# Designing a nanobody against a bacterial HPt domain-containing protein

The target is a bacterial HPt domain-containing protein.

Target sequence: MEELFDSLKNWGCDVDGALARFIGDRELYRRCLYTAATDQNFELLPETLRSGEMGRAFECAHTLKGMLANMGLTPLYDIVVRIVEPLRAGETAGLLPACDELLAARDRLNTLLKETA

Starting nanobody, numbered sequentially along the chain: QVQLVESGGGLVQPGGSLRLSCAASGFNLRDSQSIWVRQAPGKGPEWIAYIYLTVYLIRDDSTKGRFTISRDNAKNTLYLQMTSLKPEDTALYYCARADPEERGPAYRGPGTQVTVSS

A model of the two together, with the target as the first chain:
């Protein structure tokens, strides 16, 4: 567990801030990280963008933004903000490449969770 | 300004049921994470249930199938439904809250005592 949190800190995640929100409970935080990494909105976001369902795409991105902030997952949060704000303004250009970046970061998170299990 | 007040505890026989409430004021429960926590005498805090956005967890190694969490946004109140209570469930139960955009620790209420005894 300490290896995981050290790896997340080295990546730039705000582990200490997240742990404070989780009452300092490391096991609860770890379980929430696993749940966050497997959230369906990671796949639904690019899917809804491709289908032109912009209202649904915004809801997906906005939910991910809140979840990622709560988990202290700063590298993913910074990417999803670049998706949320254009969608709020009704702009769609360049969002699928940002989704690719987001999914790559999510995959890196999954690798860290798996390697330190 | 921000307050959490738990209620619904008490003395109950093994196998009994209780519904705990956590009434929030000064903020909206829908906008923050919520955790039910219990602490038995001489032991550290143990999380029981967690809810925020799409994340929903029950601690299944000690509570599986016996506890459920719910939220009534109109009443700004969090609930913990407990059934089939056992003596090992005896503890002070409290709720904790944090805003995801805050860097400070979670707020908590004073708790409500649950005692399961014959």
């Amino acid at each position: 567990m300490e290896e995981l949190f050290d790896s997340l800190k080295n990546w730039g995640c705000d582990v200490d801030g997240a742990l404070a929100r989780f009452i300092g409970d490391r096991e609860l935080y770890r379980r929430c990280l696993y749940t966050a990494a497997t959230d369906q909105n990671f796949e639904l976001l690019p899917e809804t963008l491709r289908s032109g369902e912009m209202g649904r795409a915004f809801e997906c991105a906005h939910t991910l933004k809140g979840m990622l902030a709560n988990m202290g997952l700063t590298p993913l949060y910074d990417i999803v903000v670049r998706i949320v704000e254009p969608l709020r303004a009704g702009e769609t250009a360049g969002l699928l490449p940002a989704c690719d970046e987001l999914l790559a970061a999510r995959d890196r998170l999954n690798t860290l969770l798996k390697e330190t299990a | 300004q921000v307050q959490l007040v738990e209620s619904g505890g008490g003395l109950v026989q093994p196998g009994g049921s209780l519904r705990l409430s956590c009434a929030a004021s000064g903020f909206n429960l829908r906008d923050s994470q919520s955790i039910w926590v219990r602490q038995a005498p001489g032991k550290g805090p143990e999380w029981i249930a967690y809810i925020y956005l799409t994340v929903y967890l029950i601690r299944d190694d000690s509570t599986k199938g016996r506890f459920t969490i719910s939220r009534d946004n109109a009443k700004n109140t969090l609930y913990l439904q407990m059934t089939s209570l056992k003596p090992e469930d005896t503890a002070l139960y409290y709720c904790a809250r944090a805003d995801p955009e805050e860097r400070g620790p979670a707020y908590r209420g004073p708790g409500t005592q649950v005692t399961v005894s014959s």

Every structure here is predicted, and every effect comes from comparing computed interfaces, not from measurement.

## D31N and A98S

With D31N and A98S, the modelled interface improves on the starting nanobody, and this design becomes the incumbent. Binder position 31, in CDR1, has no lasting contact with the target as either Asp or Asn. In CDR3, Ser98 rests against target Arg21 just as Ala98 did. The pair removes a negative charge and adds a hydroxyl, but the contacts explain neither the gain nor which change supplies it.

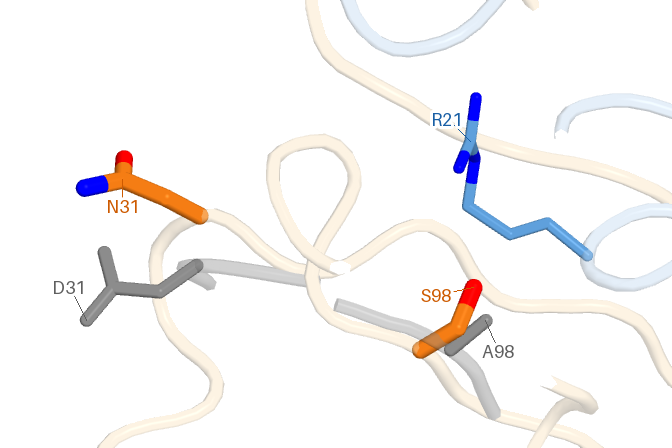
A98S and D31N are shown with target Arg21, with old side chains in gray, new ones in orange and target residues in blue. Only one of the repeated predictions is pictured each time, with dashes for its possible hydrogen bonds; the text counts only contacts that most of the models share.

## Y50F and E102Q

Adding Y50F and E102Q gives a much poorer predicted binder than the incumbent. In CDR2, Phe50 keeps the ring contacts with target Phe22, Leu28 and Cys32, but lacks the hydroxyl that hydrogen-bonds to target Asn70. Binder residue 102 only grazes target Arg21 in either form. The missing bond is the likelier cause, since it costs an interface amide one of its partners.

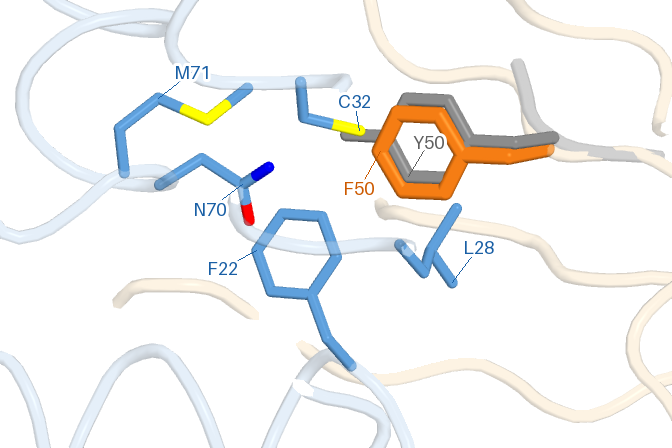
Y50F is shown among target Phe22, Leu28, Cys32, Asn70 and Met71.

## L57Y and E101I

The modelled interface deteriorates sharply with L57Y and E101I. Binder Leu57 lies against target Arg31, whereas the longer Tyr57 hydrogen-bonds to target Thr35. Binder residue 101 stays peripheral. The whole pose shifts: binder Tyr52 finds bonds to the backbone of target Thr63 and Met67, but binder Gln33 loses its bond to target Arg21, and binder Ile35 leaves target Ile23. The new bonds apparently do not repay that displacement.

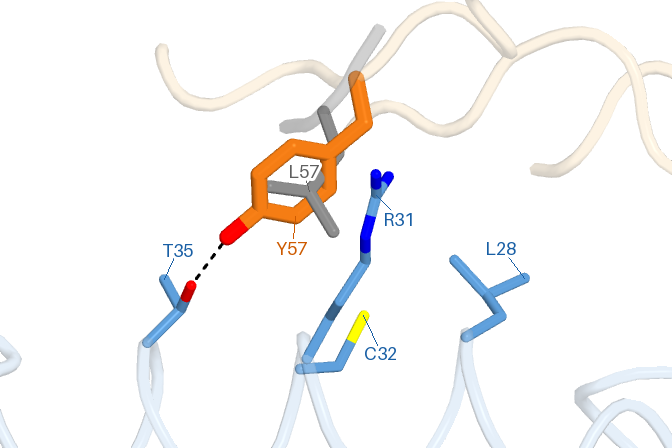
L57Y appears beside target Leu28, Arg31, Cys32 and Thr35.

## Y52V and I58D

Y52V with I58D is expected to reduce affinity greatly. Binder Tyr52 covers target Gly66 and Asn70 and bonds to the glycine's backbone, while Val52 hardly reaches Asn70. Binder Gln33 also loses its bond to that asparagine, although Asp58 gains a backbone hydrogen bond to target Arg31. A glycine leaves a flat patch on a helix, which a ring probably covers far better than a short, branched side chain.

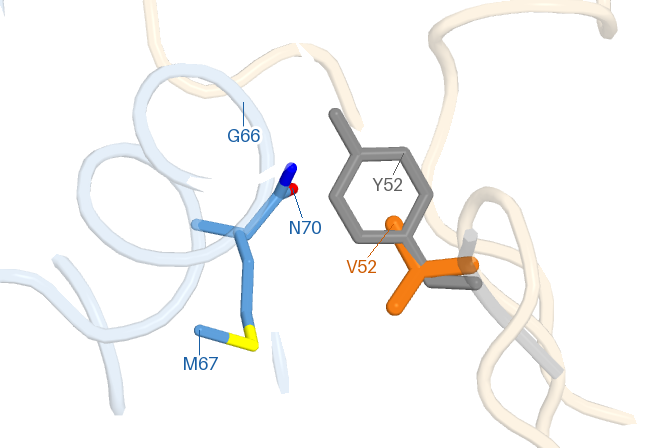
Y52V is drawn with target Gly66, Met67 and Asn70.

## L57I and S98D

The design carrying L57I and S98D is a far poorer predicted binder. In the incumbent, Leu57 meets target Arg31 and Ser98 meets target Arg21, but this variant cannot be placed reliably, so there are no new contacts to read. Isoleucine's branching near the backbone could be at fault, as could the cost of partly burying a carboxylate, even beside an arginine.

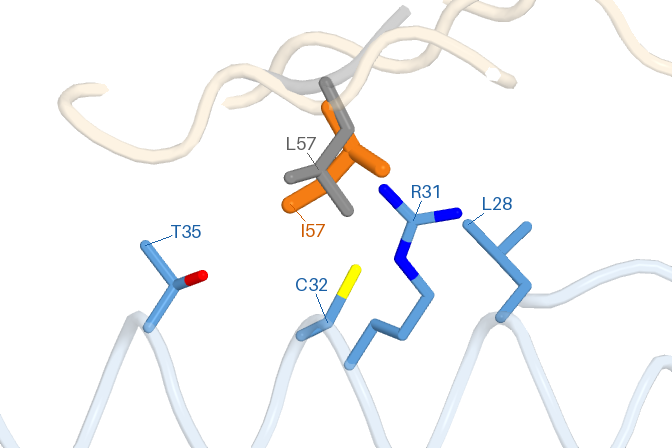
L57I is shown with target Leu28, Arg31, Cys32 and Thr35.

## Q33R and A96V

Q33R and A96V make the modelled interface deteriorate badly. Binder Gln33 bridges two target sites, hydrogen-bonding to the Arg21 backbone and to Asn70. Arg33 keeps only the latter bond and brings its positive charge close to Arg21. Binder Val96 loses alanine's faint contact with target Ile23, and the backbone bond between binder Ala106 and target Ala20 also goes. Repulsion between the arginines plausibly unsettles this whole stretch.

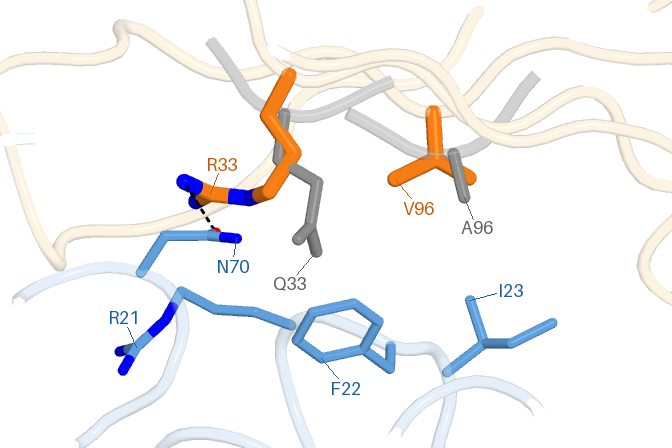
Q33R and A96V appear with target Arg21, Phe22, Ile23 and Asn70.

## I35F and E102W

Together, I35F and E102W are expected to reduce affinity. Binder Phe35 touches the same hydrophobic target residues as Ile35, namely Phe22, Ile23 and Leu28, and Trp102 remains marginal. Binder Ser98 gains a bond to the target Arg21 backbone, but binder Val37 parts from target Ile23 and binder Tyr52 from target Asn70. The ring at 35 may be too bulky to let its neighbours settle.

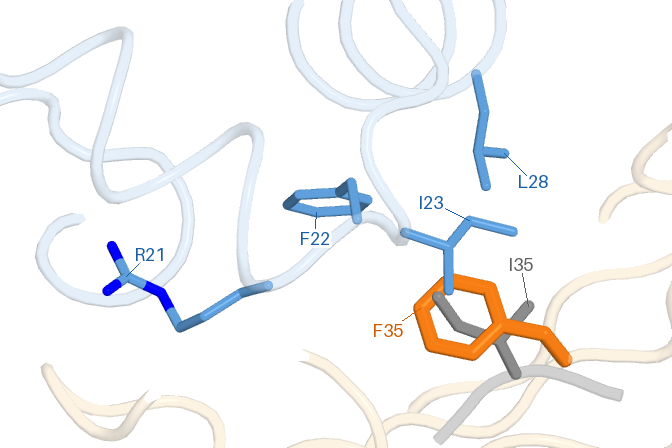
I35F is drawn beside target Arg21, Phe22, Ile23 and Leu28.

## Y52F and V55I

Y52F and V55I yield a better predicted binder, and both join D31N and A98S in the new incumbent. Binder Phe52 still covers target Gly66 and Asn70 without the tyrosine's hydrogen bond, suggesting that the ring is what counts here. Binder Ile55 keeps valine's contact with target Thr35 and also reaches Met67. That extra hydrophobic packing is a plausible source of the gain, though neither change is tested alone.

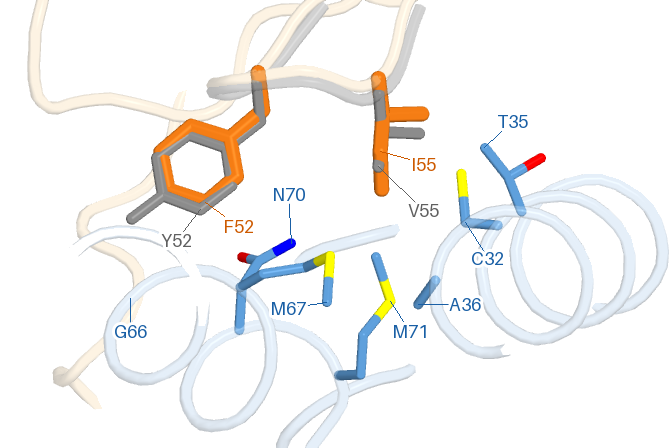
V55I and Y52F are shown with target residues including Thr35, Gly66, Met67 and Asn70.

## I58F and A106L

Against the new incumbent, the modelled interface deteriorates with I58F and A106L. Binder Phe58 gains a backbone hydrogen bond to target Arg31, which Ile58 only brushed. Binder Leu106 leans on target Arg21 and Ile23 but gives up alanine's backbone bond to target Ala20. The salt bridge from binder Arg103 to target Asp14 disappears too, as does binder Trp47's hold on target Glu27. The added packing seems a poor trade for these polar links.

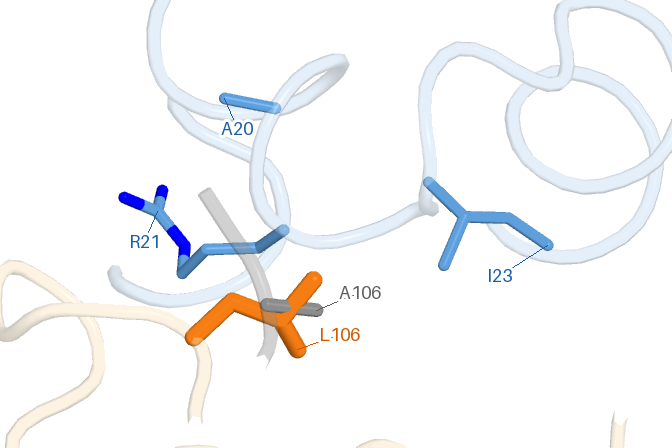
A106L appears next to target Ala20, Arg21 and Ile23.

## Q33M and E101G

A large reduction in affinity is expected from Q33M and E101G. No dependable binding arrangement emerges, so only the old contacts offer clues. Methionine cannot reproduce the bonds from binder Gln33 to target Arg21 and Asn70. Binder Glu101 merely skims target Lys65, Ala69 and Tyr77, which makes position 33 the stronger suspect, although glycine could also loosen CDR3.

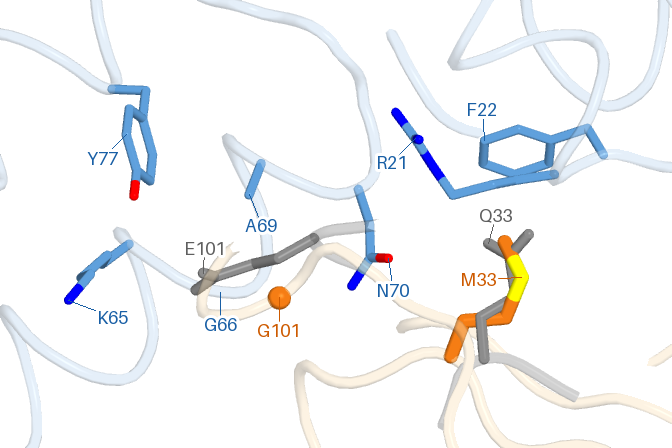
Q33M and E101G are drawn with target residues including Arg21, Phe22, Lys65, Asn70 and Tyr77.

## L53K and A106L

Combining L53K with A106L produces a poorer predicted binder. Binder Leu53 contacts target Gly66 and Met67, and the charged Lys53 retains only Met67. Binder Leu106 touches target Ile23, and once again both the backbone bond to target Ala20 and the Arg103 salt bridge to target Asp14 are lost. Seeing the same losses twice suggests that leucine at 106 displaces this part of CDR3.

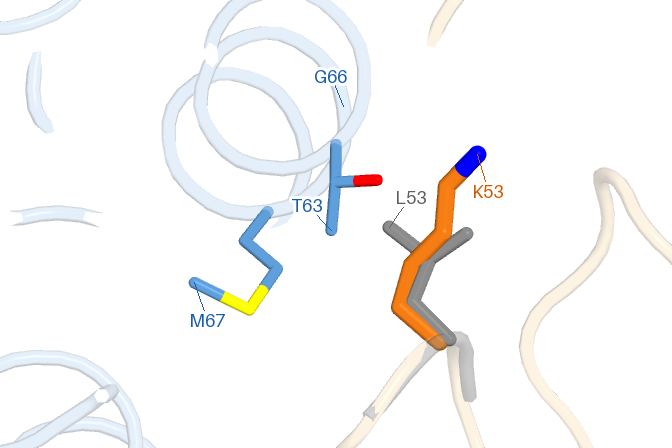
L53K is shown beside target Thr63, Gly66 and Met67.

## L53G and T54S

With L53G and T54S, the modelled interface deteriorates. Glycine has no side chain to replace binder Leu53 against target Gly66 and Met67. Binder Ser54 has a hydroxyl, yet fails to keep threonine's hydrogen bond to target Asp39, and binder Ile55 slips off target Met67. A more flexible CDR2 tip could account for all these losses.

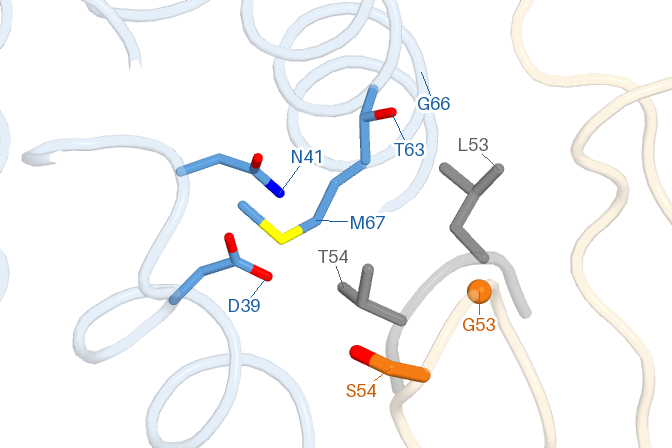
L53G and T54S appear with target Asp39, Asn41, Thr63, Gly66 and Met67.

## L53Y and T54W

L53Y and T54W make a much poorer predicted binder. Both aromatic side chains settle on target Thr63, abandoning the contacts with target Gly66, Met67 and Asp39. Binder Phe52 and Pro100 pick up some packing, but binder Tyr50 loses its bond to target Asn70. Taken with the previous design, this suggests that the loop tip fits best with medium-sized residues.

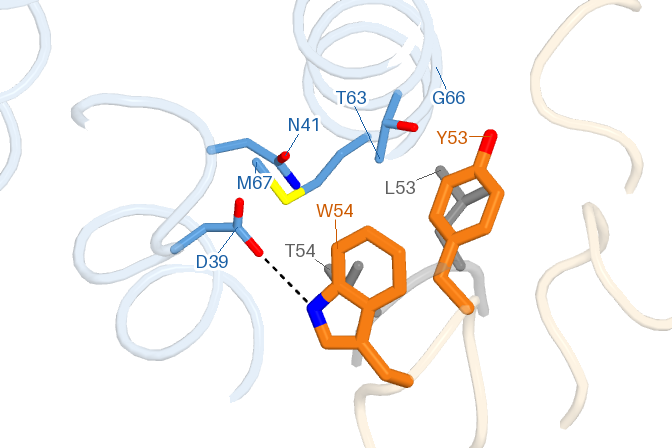
L53Y and T54W are drawn with target Asp39, Asn41, Thr63, Gly66 and Met67.

## I35Y and I55K

The pair I35Y and I55K is expected to reduce affinity steeply. Binder Tyr35 bonds to the target Arg21 backbone in place of isoleucine's packing against target Phe22, Ile23 and Leu28. Binder Lys55 stays on target Thr35 but loses Met67. Each change puts a polar group where a hydrocarbon met hydrophobic target residues, so both may contribute.

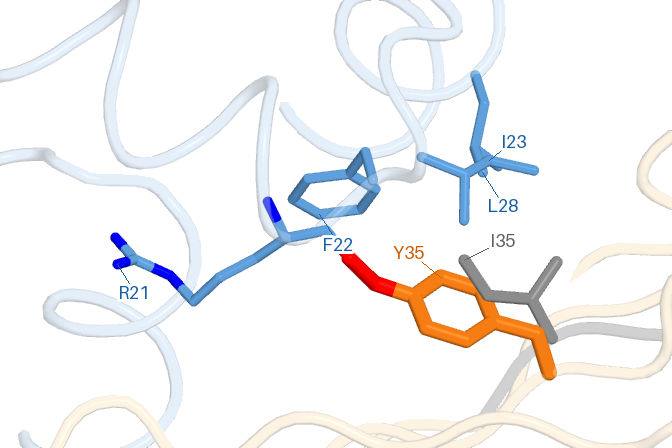
I35Y is shown among target Arg21, Phe22, Ile23 and Leu28.

## Q33L and S98A

The modelled interface deteriorates severely under Q33L and the reversion S98A. Binder Leu33 preserves packing with target Phe22 and Asn70 but makes neither of glutamine's hydrogen bonds, and binder Tyr50 loses its bond to Asn70 as well. Binder Ala98 still touches target Arg21. The reversion may play a part, but the contacts point to a need for the amide at 33.

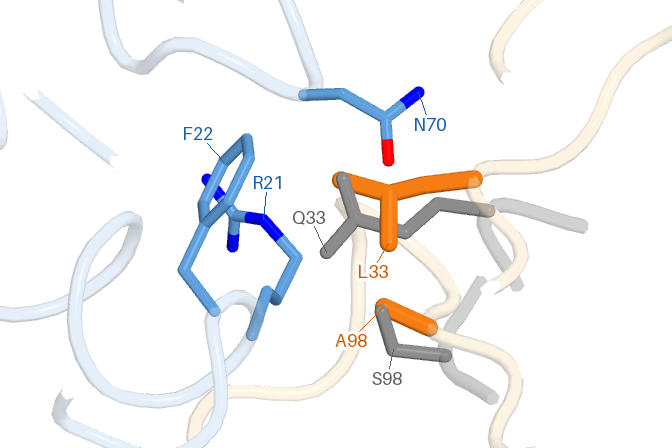
Q33L and S98A appear with target Arg21, Phe22 and Asn70.

## L57W and D99R

Introducing L57W and D99R leaves a far poorer predicted binder. Binder Trp57 keeps the contact with target Arg31 and adds a bond to Thr35, while binder residue 99 stays at the fringe of target Arg21. Binder Trp47 loses target Glu27, but that also happens in milder setbacks, so the contacts do not explain the size of the drop. Crowding at 57 or like-charge repulsion at 99 is possible.

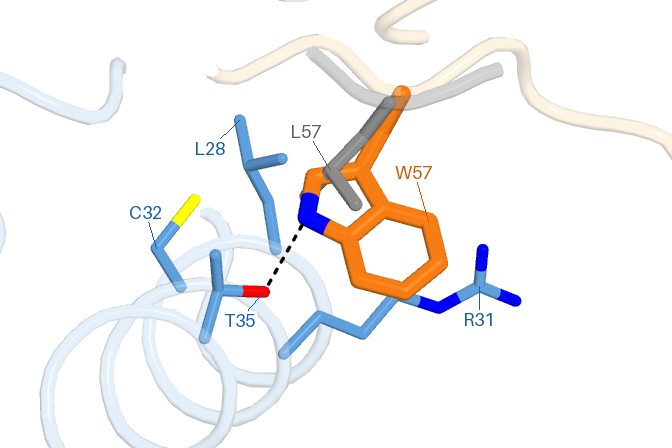
L57W is drawn beside target Leu28, Arg31, Cys32 and Thr35.

## I35V and P100I

I35V plus P100I is expected to reduce affinity substantially. One carbon shorter than isoleucine, binder Val35 loses target Phe22 and scarcely reaches Ile23 and Leu28, and binder Val37 also comes away from Ile23. Binder Ile100 keeps proline's contact with target Asn70 and adds Gly66. An underfilled hydrophobic patch is a likely cause, perhaps compounded by losing proline's rigidity.

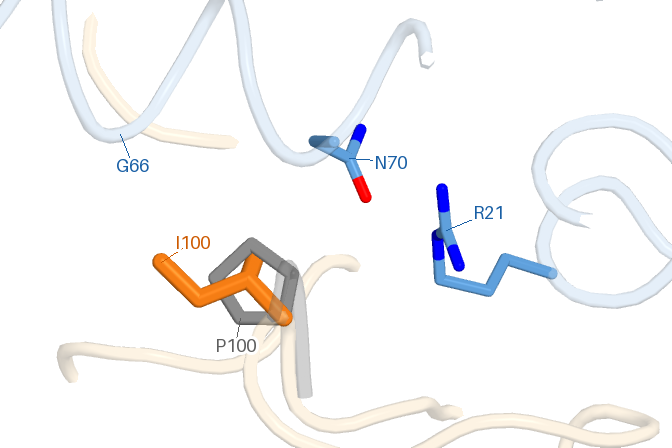
P100I is shown with target Arg21, Gly66 and Asn70.

## S98T and G104F

With S98T and G104F, the design is a poorer predicted binder than the incumbent. Binder Thr98 sits against target Arg21 as serine did, and Phe104, like the glycine before it, makes only glancing contact. The losses lie in the binder's framework, where Val37 leaves target Ile23 and Trp47 loses its contact with target Asp25 and its bond to Glu27. Added bulk in CDR3 may disturb that face indirectly.

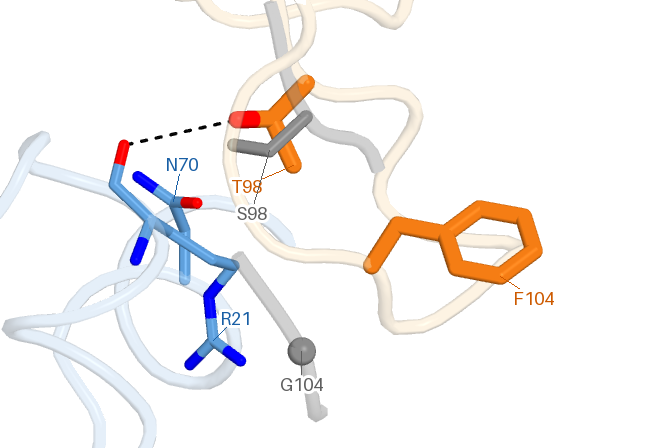
S98T and G104F appear with target Arg21 and Asn70.

## The best design: D31N, Y52F, V55I and A98S

The best design carries D31N, Y52F, V55I and A98S. It is a far better predicted binder than the starting nanobody, and its interface is modelled with confidence.

Its sequence: QVQLVESGGGLVQPGGSLRLSCAASGFNLRNSQSIWVRQAPGKGPEWIAYIFLTIYLIRDDSTKGRFTISRDNAKNTLYLQMTSLKPEDTALYYCARSDPEERGPAYRGPGTQVTVSS

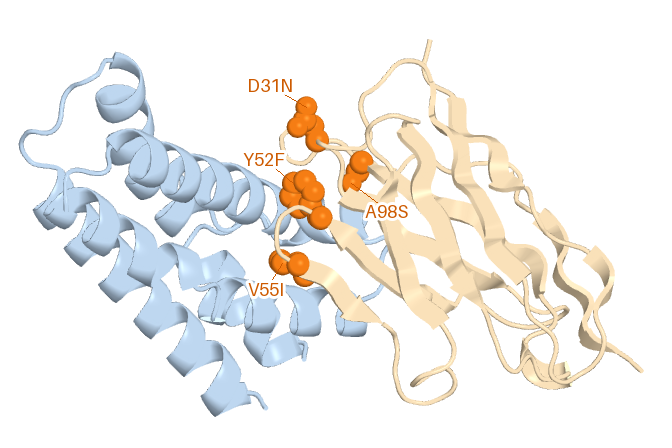
The whole final complex has the target in pale blue, the binder in pale orange and the side chains that differ from the start as orange spheres.

## What this target wants from a binder

Because the changes come in pairs, preferences at single positions are inferences. The predictions favor a polar centre in which binder Gln33 and Tyr50 both hydrogen-bond to target Asn70, with the glutamine also holding the target Arg21 backbone. Beside it, the target's Phe22, Ile23 and Leu28 patch is best matched by binder Ile35, supported by Val37 and Trp47.

In CDR2, they favor a ring at 52 over target Gly66, Leu53 and Ile55 against target Met67, Thr54 bonded to target Asp39, and Leu57 along target Arg31. In CDR3, they favor small residues, with Ser98 against target Arg21 and Ala106 bonded through its backbone to target Ala20, alongside Pro100 on target Asn70 and Arg103 paired with target Asp14.

The predictions argue against replacing the binder's amide at 33 or hydroxyl at 50, resizing 35, shrinking 52, putting lysine at 53 or 55, enlarging 106, or placing large aromatics at 53, 54 or 57. In these models, a new contact seldom compensates for disturbing the established hydrogen bonds and close hydrophobic fit.